# Side-chain choices in a minibinder for an ASCH domain protein

A tryptophan on a β-strand marks this site on the target, an ASCH domain-containing protein. Acidic residues and a few nonpolar ones line the nearby loops and helices. The 94-residue minibinder lays its own strand alongside the target's and reaches the surrounding surface with its helices.

Target sequence: MTPKEMWQAYKKINPKIGDDIDAWAFGDLADELADLVLRGEKTATASAYELYKLENEPLPQAGSFDVILDSQDRAVCIVEITKVSELPFNEVSAEHAFKEGEGDKSLAYWQQVHQAFFTECLAEAGLEFSQETGVVLEEFRKVYPLDQA

Starting binder: SLRFASPEAVLQYFQRELRERVRRFAEMAADDAGSGVRVKYGRSSPAEVRAPTARHIERLLVASGMSPADARAKAFRLMARIMEDAELRAFLTR

Structure prediction before any mutation:
Amino acid sequence: MTPKEMWQAYKKINPKIGDDIDAWAFGDLADELADLVLRGEKTATASAYELYKLENEPLPQAGSFDVILDSQDRAVCIVEITKVSELPFNEVSAEHAFKEGEGDKSLAYWQQVHQAFFTECLAEAGLEFSQETGVVLEEFRKVYPLDQA
Amino acid sequence: SLRFASPEAVLQYFQRELRERVRRFAEMAADDAGSGVRVKYGRSSPAEVRAPTARHIERLLVASGMSPADARAKAFRLMARIMEDAELRAFLTR
Repeated sequence: MTPKEMWQAYKKINPKIGDDIDAWAFGDLADELADLVLRGEKTATASAYELYKLENEPLPQAGSFDVILDSQDRAVCIVEITKVSELPFNEVSAEHAFKEGEGDKSLAYWQQVHQAFFTECLAEAGLEFSQETGVVLEEFRKVYPLDQA
Repeated sequence: SLRFASPEAVLQYFQRELRERVRRFAEMAADDAGSGVRVKYGRSSPAEVRAPTARHIERLLVASGMSPADARAKAFRLMARIMEDAELRAFLTR
């Protein structure tokens, strides 16, 4: 299923969504993380604020909808962004780490993985990681396919 | 659980996979043209896309028998070689 096909299918359920579609895959473990989102185990993600600024990209907006892709760029699900916040890396909560659904879902695991990830990303852009590094947190919920409960 | 005979084999695997992805996105963009929708692929920053690829390279090197420290350093060098290809660099940084 393509992003266009899935979007058109969801538009029949929610006619107010527009014709501008954002489709993306998680940059690491795309199939595994997309499956966690599909199953409702992953309801949040984090990005480096400085990279949005460097690329002159708009921040995510609460109320928008994104198509999550797998590693073969097939549409897996549609999510609604429900909350966006920006804060220093060292202020990210255990609650957020749990919502990311990764590993044992602990803050310690989240910090270890994301410090390594952001250090690498920022270094490739000529920037340094610190505990005060700005992060953009997104919370979301899967809205399509519908749950079959 | 792929195991590779060398870091060069890992590089060639990722170059092939990324080139296929570039072709796939070009075909999807052509199909989207005139459809009444506008699809933007890859909304995250280019550095985030690249970084997860480097981690995947690192994990494959470790799974293929390289020490974690050596795998990290090699993964960075292999990622740099991927970025030497102008088409792949443009795709990863858009």

All structures and effects on binding described here are computed predictions, with no laboratory measurement behind them. Each trial mutates the best binder so far, the parent sequence, and is judged against it.

## Trial 1: Thr93 to Tyr

Thr93, in the binder's last helix, only grazes target Glu55. With tyrosine there, the modelled interface is essentially unchanged, and threonine stays. The ring finds no steady partner, which suggests the position lies outside the working interface.

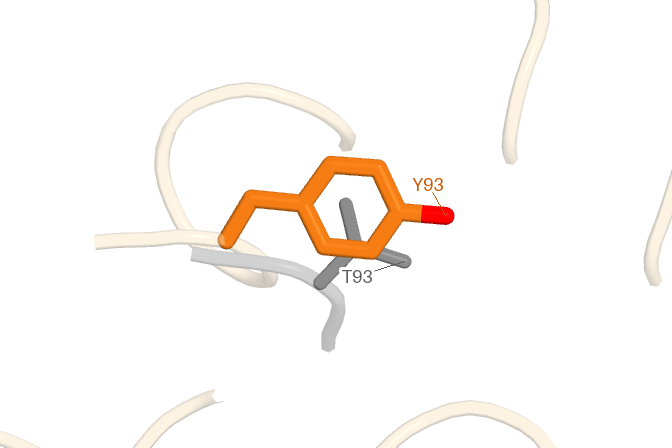
Thr93 to Tyr, with the old side chain gray and the new one orange; target residues, blue elsewhere, are too distant to be drawn. Throughout, dashed lines are the polar contacts of just the one model drawn; only those that persist from model to model count as bonds in the text.

## Trial 2: Ser44 to Val

Ser44 sits in the loop after the binder's strand and has no stable contact with the target. Valine makes the modelled interaction much stronger and joins the parent sequence. It rests against target Tyr52, Glu55 and Glu57, while binder Ser45 gains a hydrogen bond to that same Glu55. A compact nonpolar group probably suits the tyrosine ring and the glutamates' carbon stems, helping to seat the loop.

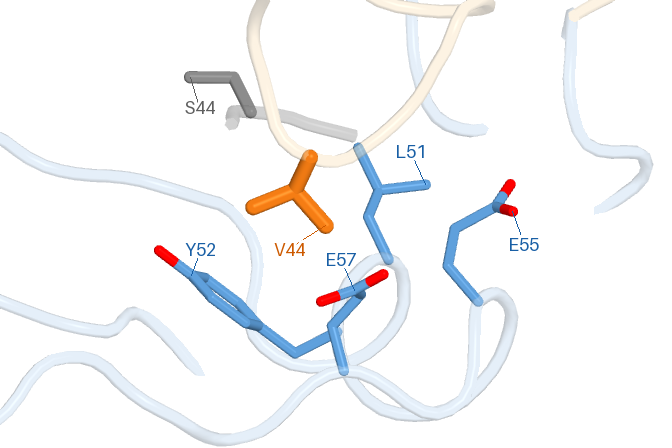
Ser44 to Val, with target Leu51, Tyr52, Glu55 and Glu57.

## Trial 3: Arg24 to His and Ser35 to Gln

In the binder's first helix, Arg24 forms a salt bridge with target Asp73 and a hydrogen bond to the backbone of Gln72, while Ser35 brushes target Lys4 and Gln8. The modelled interface deteriorates sharply, and the pair is dropped. Gln35 gains a hydrogen bond to target Lys4, but His24 hardly reaches arginine's partners. Lost length and charge are a plausible cause, though neither mutation is tested alone.

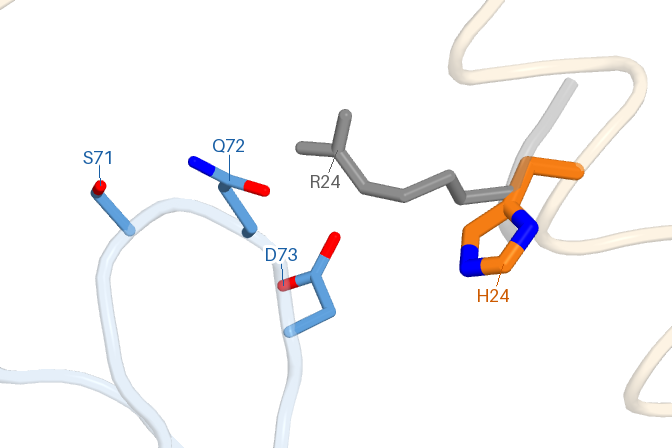
Arg24 to His, beside target Ser71, Gln72 and Asp73.

## Trial 4: Val37 to Ser, Lys40 to Arg, Gly42 to Ser and Ala51 to Val

Just before the binder's strand, Val37 lies against target Lys4, Asp19 and Ile21. Lys40 and Gly42 make backbone hydrogen bonds to the target strand, the lysine also pairing with target Glu57. Ala51, in the second helix, touches target Glu120 and Cys121.

The combination is computed to be strongly unfavorable and is discarded. The binder can no longer be placed reliably, so there are no new contacts to interpret. Disturbed strand pairing is possible, but no single mutation can be blamed.

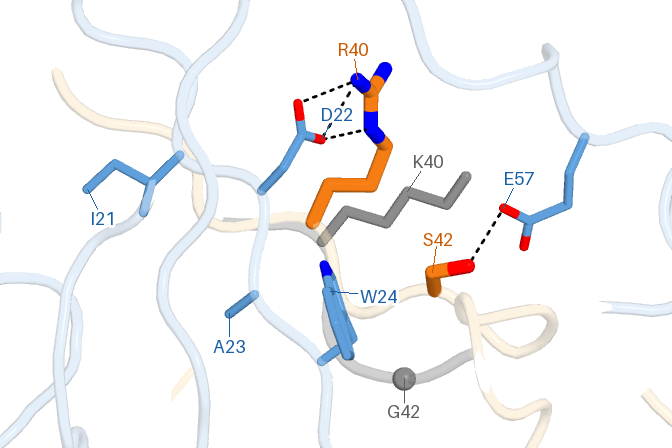
Lys40 to Arg and Gly42 to Ser, with target Ile21 through Trp24 and Glu57.

## Trial 5: Ala51 to Val

This time only the alanine facing target Glu120 and Cys121 changes. The modelled interaction gets much weaker, so the parent sequence stands. Valine adds contact with target Phe117, but hydrogen bonds disappear from binder Ser45 to target Glu55 and from binder Arg50 to the backbone of target Glu124. Perhaps this helix, as it stands, cannot take the extra bulk without unsettling its neighbors.

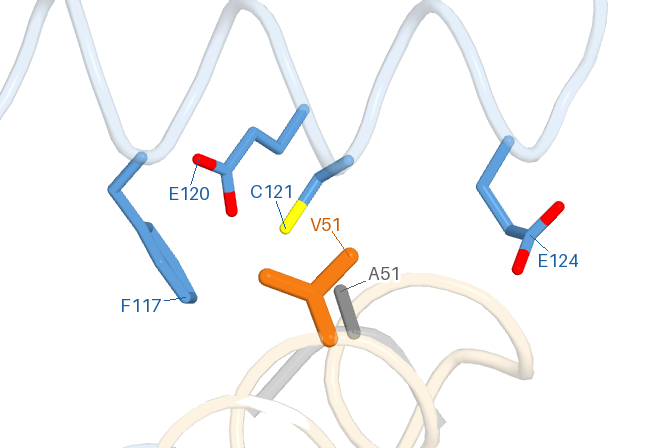
Ala51 to Val, facing target Phe117, Glu120, Cys121 and Glu124.

## Trial 6: Ser45 to His

Binder loop residue Ser45 touches target Leu51 and hydrogen-bonds to Glu55. Histidine is computed to be highly unfavorable and is not kept. It contacts target Ser47 and hydrogen-bonds to Tyr52 and Glu138 instead, while binder Val44 loses target Glu57 and the second helix loses contacts with target Glu124. The larger ring seems to make its new bonds at the expense of the surrounding fit.

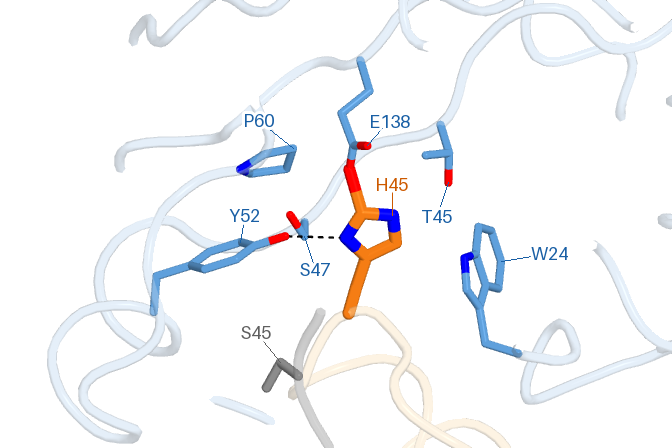
Ser45 to His, with the old binder laid onto the new pose, near target Trp24, Ser47, Tyr52 and Glu138.

## Trial 7: Gly36 to Arg, Arg38 to Phe, Pro46 to Asn and Glu48 to Phe

Gly36, in a binder loop, skims target Asp19, and strand residue Arg38 forms a salt bridge with target Asp20. In the second helix, Pro46 grazes target Glu55 and Glu48 leans on target Leu51.

Together the mutations make the modelled interaction far weaker, and none is retained. Phe38 preserves the backbone pairing without the salt bridge, Phe48 meets target Ser47 and Phe117, and Arg36 and Asn46 make little or no contact. Binder Ser45 also loses its hydrogen bond. The cost could come from several of these changes.

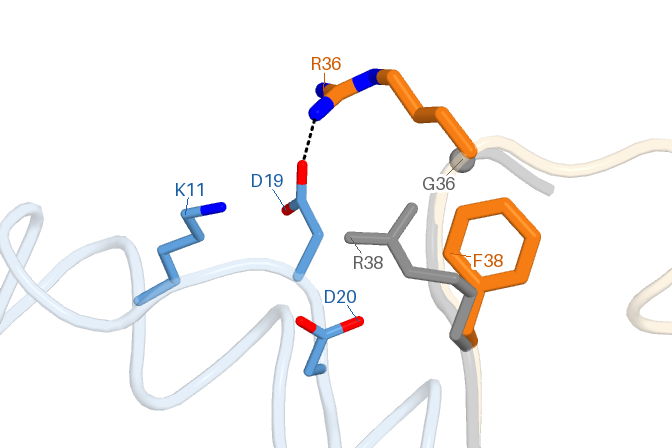
Arg38 to Phe and Gly36 to Arg, with target Lys11, Asp19 and Asp20.

## Trial 8: Glu17 to Gln and Gly42 to Ser

Glu17, in the binder's first helix, has no steady partner, whereas Gly42 extends the backbone pairing with target Ala23. The modelled interface deteriorates greatly, leaving the parent sequence in place. Gln17 remains unengaged, and Ser42 loses the backbone bond. That loss is the likelier cause, and salt bridges gained by binder Arg55 and Arg72 do not make up for it.

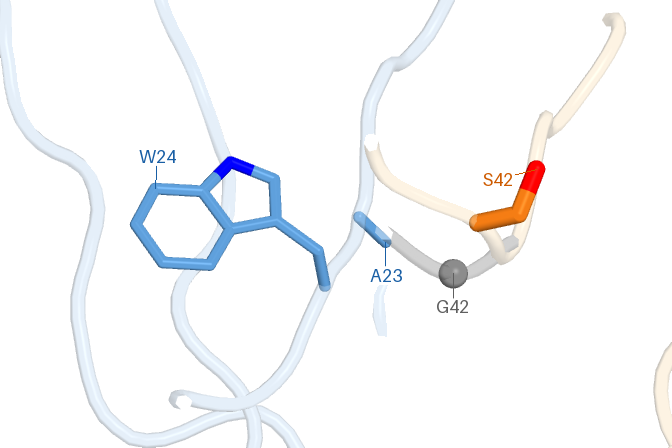
Gly42 to Ser, beside target Ala23 and Trp24.

## Trial 9: Arg24 to Lys, Phe25 to Tyr, Arg43 to Glu and Arg59 to Pro

Binder Arg24 and Phe25 both contact target Asp73. Loop residue Arg43 lies loosely near target Trp24, and Arg59, in the second helix, pairs with target Asp28.

This set is computed to be very unfavorable and is rejected. No trustworthy binding arrangement emerges. Proline may disrupt the helix as well as remove a charge, and glutamate may be repelled by the acidic surface, but these effects cannot be separated.

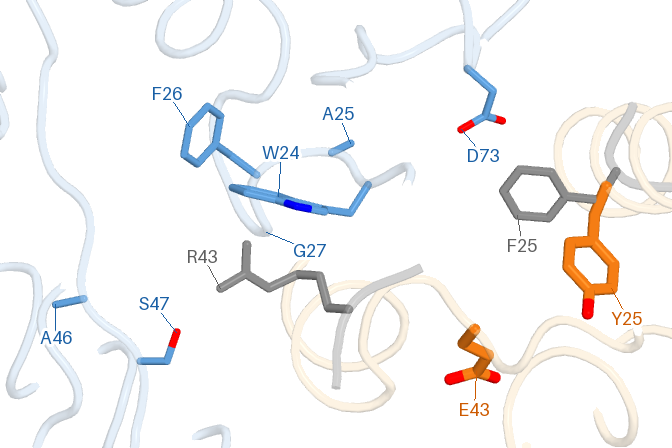
Arg43 to Glu and Phe25 to Tyr, with the variant laid onto the earlier pose, near target Trp24 through Gly27, Ser47 and Asp73.

## Trial 10: Tyr41 to Leu and Val44 to Phe

Tyr41, on the binder's strand, covers target Ala23, and Val44 sits against target Tyr52, Glu55 and Glu57. The modelled interaction weakens substantially, so both original residues stay. Leu41 scarcely reaches the target, while Phe44 trades target Glu57 for Leu51. Either thinner packing along the strand or excess bulk in the loop could be responsible.

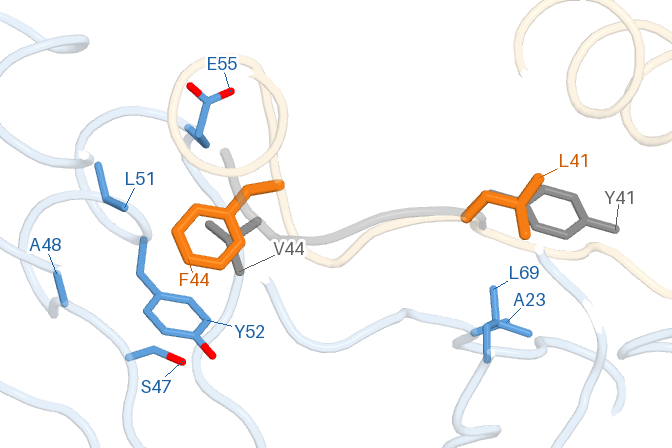
Val44 to Phe and Tyr41 to Leu, with target Ala23, Leu51, Tyr52, Glu55 and Leu69.

## Trial 11: Gly42 to Ser

The glycine that bonds to the backbone of target Ala23 now changes alone. The modelled interface deteriorates, though less severely than in trial 8, and glycine is retained. Once again the backbone bond goes, along with the hydrogen bond from binder Ser45 to target Glu55. The strand's exit probably needs a conformation or a close approach that comes more easily to glycine.

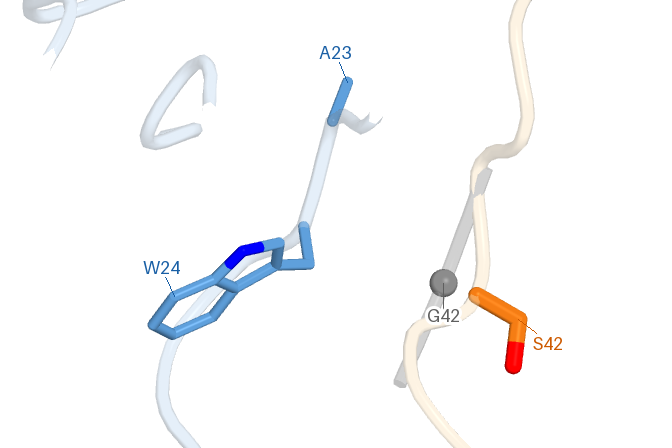
Gly42 to Ser, with target Ala23 and Trp24.

## Trial 12: Ala51 to Val and Pro52 to Gly

In the binder's second helix, Ala51 touches target Glu120 and Cys121, and Pro52 rests on target Gly27 and Phe117. The pair is computed to be favorable, and both enter the parent sequence. Val51 adds contact with target Phe117, Gly52 only skims the surface, and binder Gly36 gains backbone bonds to target Asp20 and Ile21.

Valine alone is strongly unfavorable in trial 5, so the glycine makes the difference. Removing the rigid proline ring may give valine room to settle, although glycine might also help by itself.

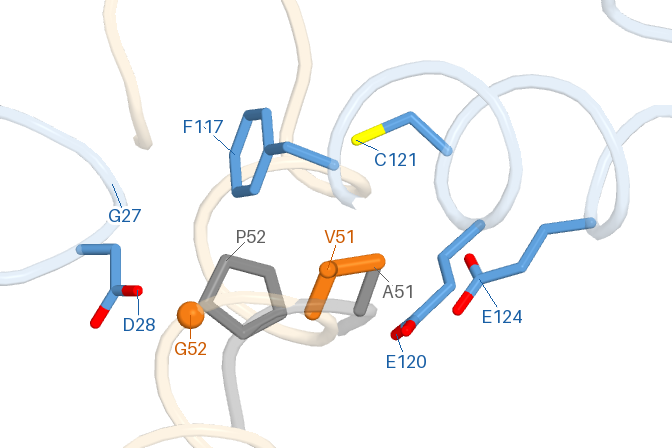
Ala51 to Val and Pro52 to Gly, with target Gly27, Asp28, Phe117, Glu120, Cys121 and Glu124.

## Trial 13: Phe25 to Arg, Met28 to Ala, Lys40 to Arg and Ala54 to Arg

Phe25 and Met28, in the binder's first helix, lie against target Asp73, with the methionine also touching target Pro3. Strand residue Lys40 forms salt bridges with target Asp22 and Glu57, while Ala54, in the second helix, has no stable contact.

The modelled interface improves, and all four mutations are carried forward. The binder shifts on the target, with Arg25 taking over Arg24's salt bridge to target Asp73 and Arg54 reaching target Glu120. Arg40 keeps lysine's acidic partners, and Ala28 makes a backbone hydrogen bond to target Lys4. Better charge matching is a reasonable explanation, but the credit belongs to the set.

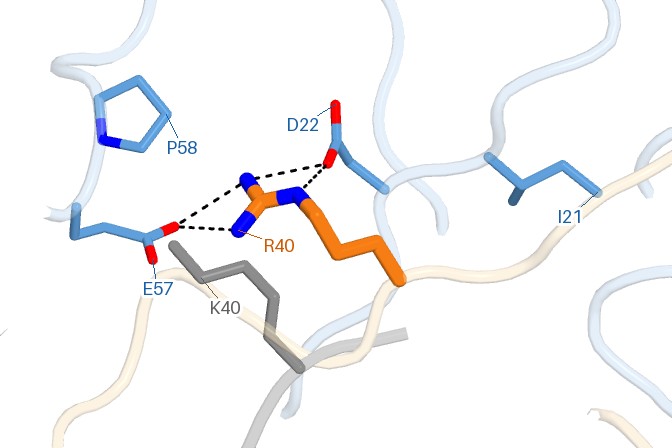
Lys40 to Arg, with the old binder laid onto the new pose, beside target Ile21, Asp22, Glu57 and Pro58.

## Trial 14: Val39 to Met

Val39, on the binder's strand, nestles against target Pro3, Lys4 and Ile21. Methionine leaves the modelled interaction about as strong as before and is not adopted. It touches the same residues, so this patch appears to accept either nonpolar shape.

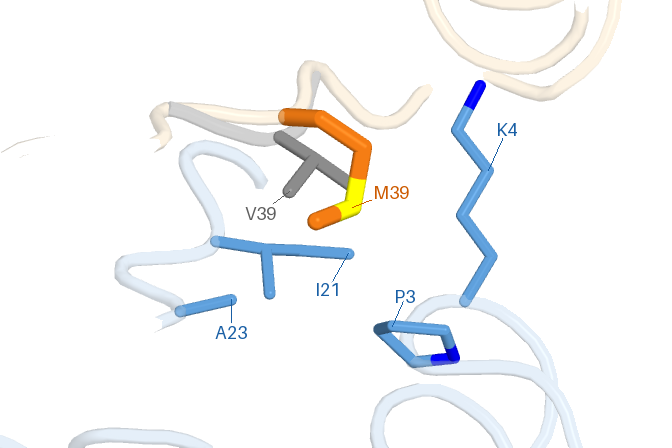
Val39 to Met, with target Pro3, Lys4, Ile21 and Ala23.

## Trial 15: Arg38 to His and Ala47 to Val

Binder Arg38 pairs its backbone with target Asp19 and Ile21 and its charge with Asp20. Ala47, in the second helix, lightly touches target Cys121 and Glu124. The mutations are computed to be roughly neutral, and the parent sequence stays. His38 keeps the backbone bonds but loses the salt bridge, while Val47 sits more firmly against alanine's partners. Either the salt bridge matters little or the gains offset it.

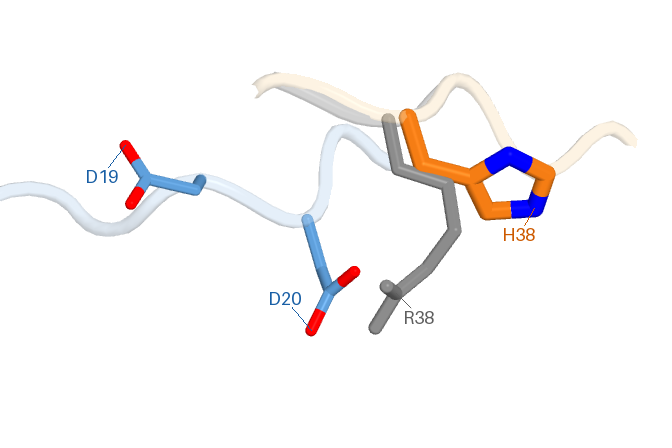
Arg38 to His, beside target Asp19 and Asp20.

## What this target wants from a binder

The best design overall comes from trial 13: SLRFASPEAVLQYFQRELRERVRRRAEAAADDAGSGVRVRYGRVSPAEVRVGTRRHIERLLVASGMSPADARAKAFRLMARIMEDAELRAFLTR

It carries Phe25 to Arg, Met28 to Ala, Lys40 to Arg, Ser44 to Val, Ala51 to Val, Pro52 to Gly and Ala54 to Arg. Its interface is confidently predicted, and the modelled interaction is much stronger than at the start.

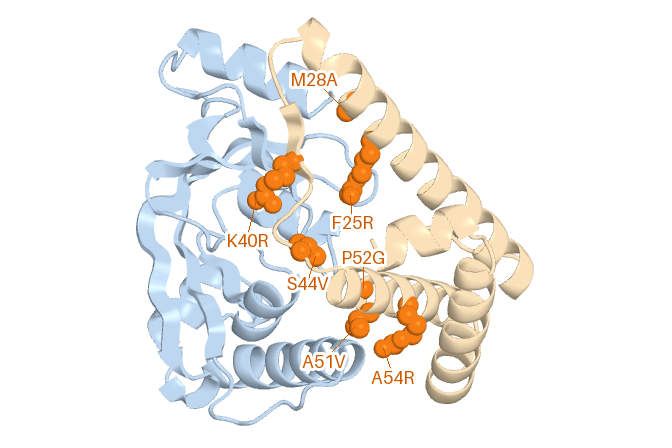
The final complex, with the target pale blue, the binder pale orange and side chains that differ from the start as orange spheres.

The predictions favor a binder strand at positions 38 to 41 that pairs with the target backbone between Asp19 and Ala23, with valine or methionine at 39. In the following loop they favor glycine at 42, serine at 45 and a compact nonpolar residue at 44. Val44 gives the clearest single gain and, in the final model, rests on target Trp24. Against target Phe117 and Cys121, valine at binder position 51 is favored with glycine at 52.

Around this core, the favored design meets acidic residues with arginines: binder positions 21 and 25 face target Asp73, 40 faces Asp22 and Glu57, 43 faces Asp66 and Glu138, and the second helix covers Asp28, Glu120 and Glu124. The predictions argue against serine at binder position 42, histidine at 45 and valine at 51 beside proline. Less certainly, because these come in combinations, they also discourage histidine at 24, leucine at 41, an acid at 43, a bulky ring at 44 and proline at 59.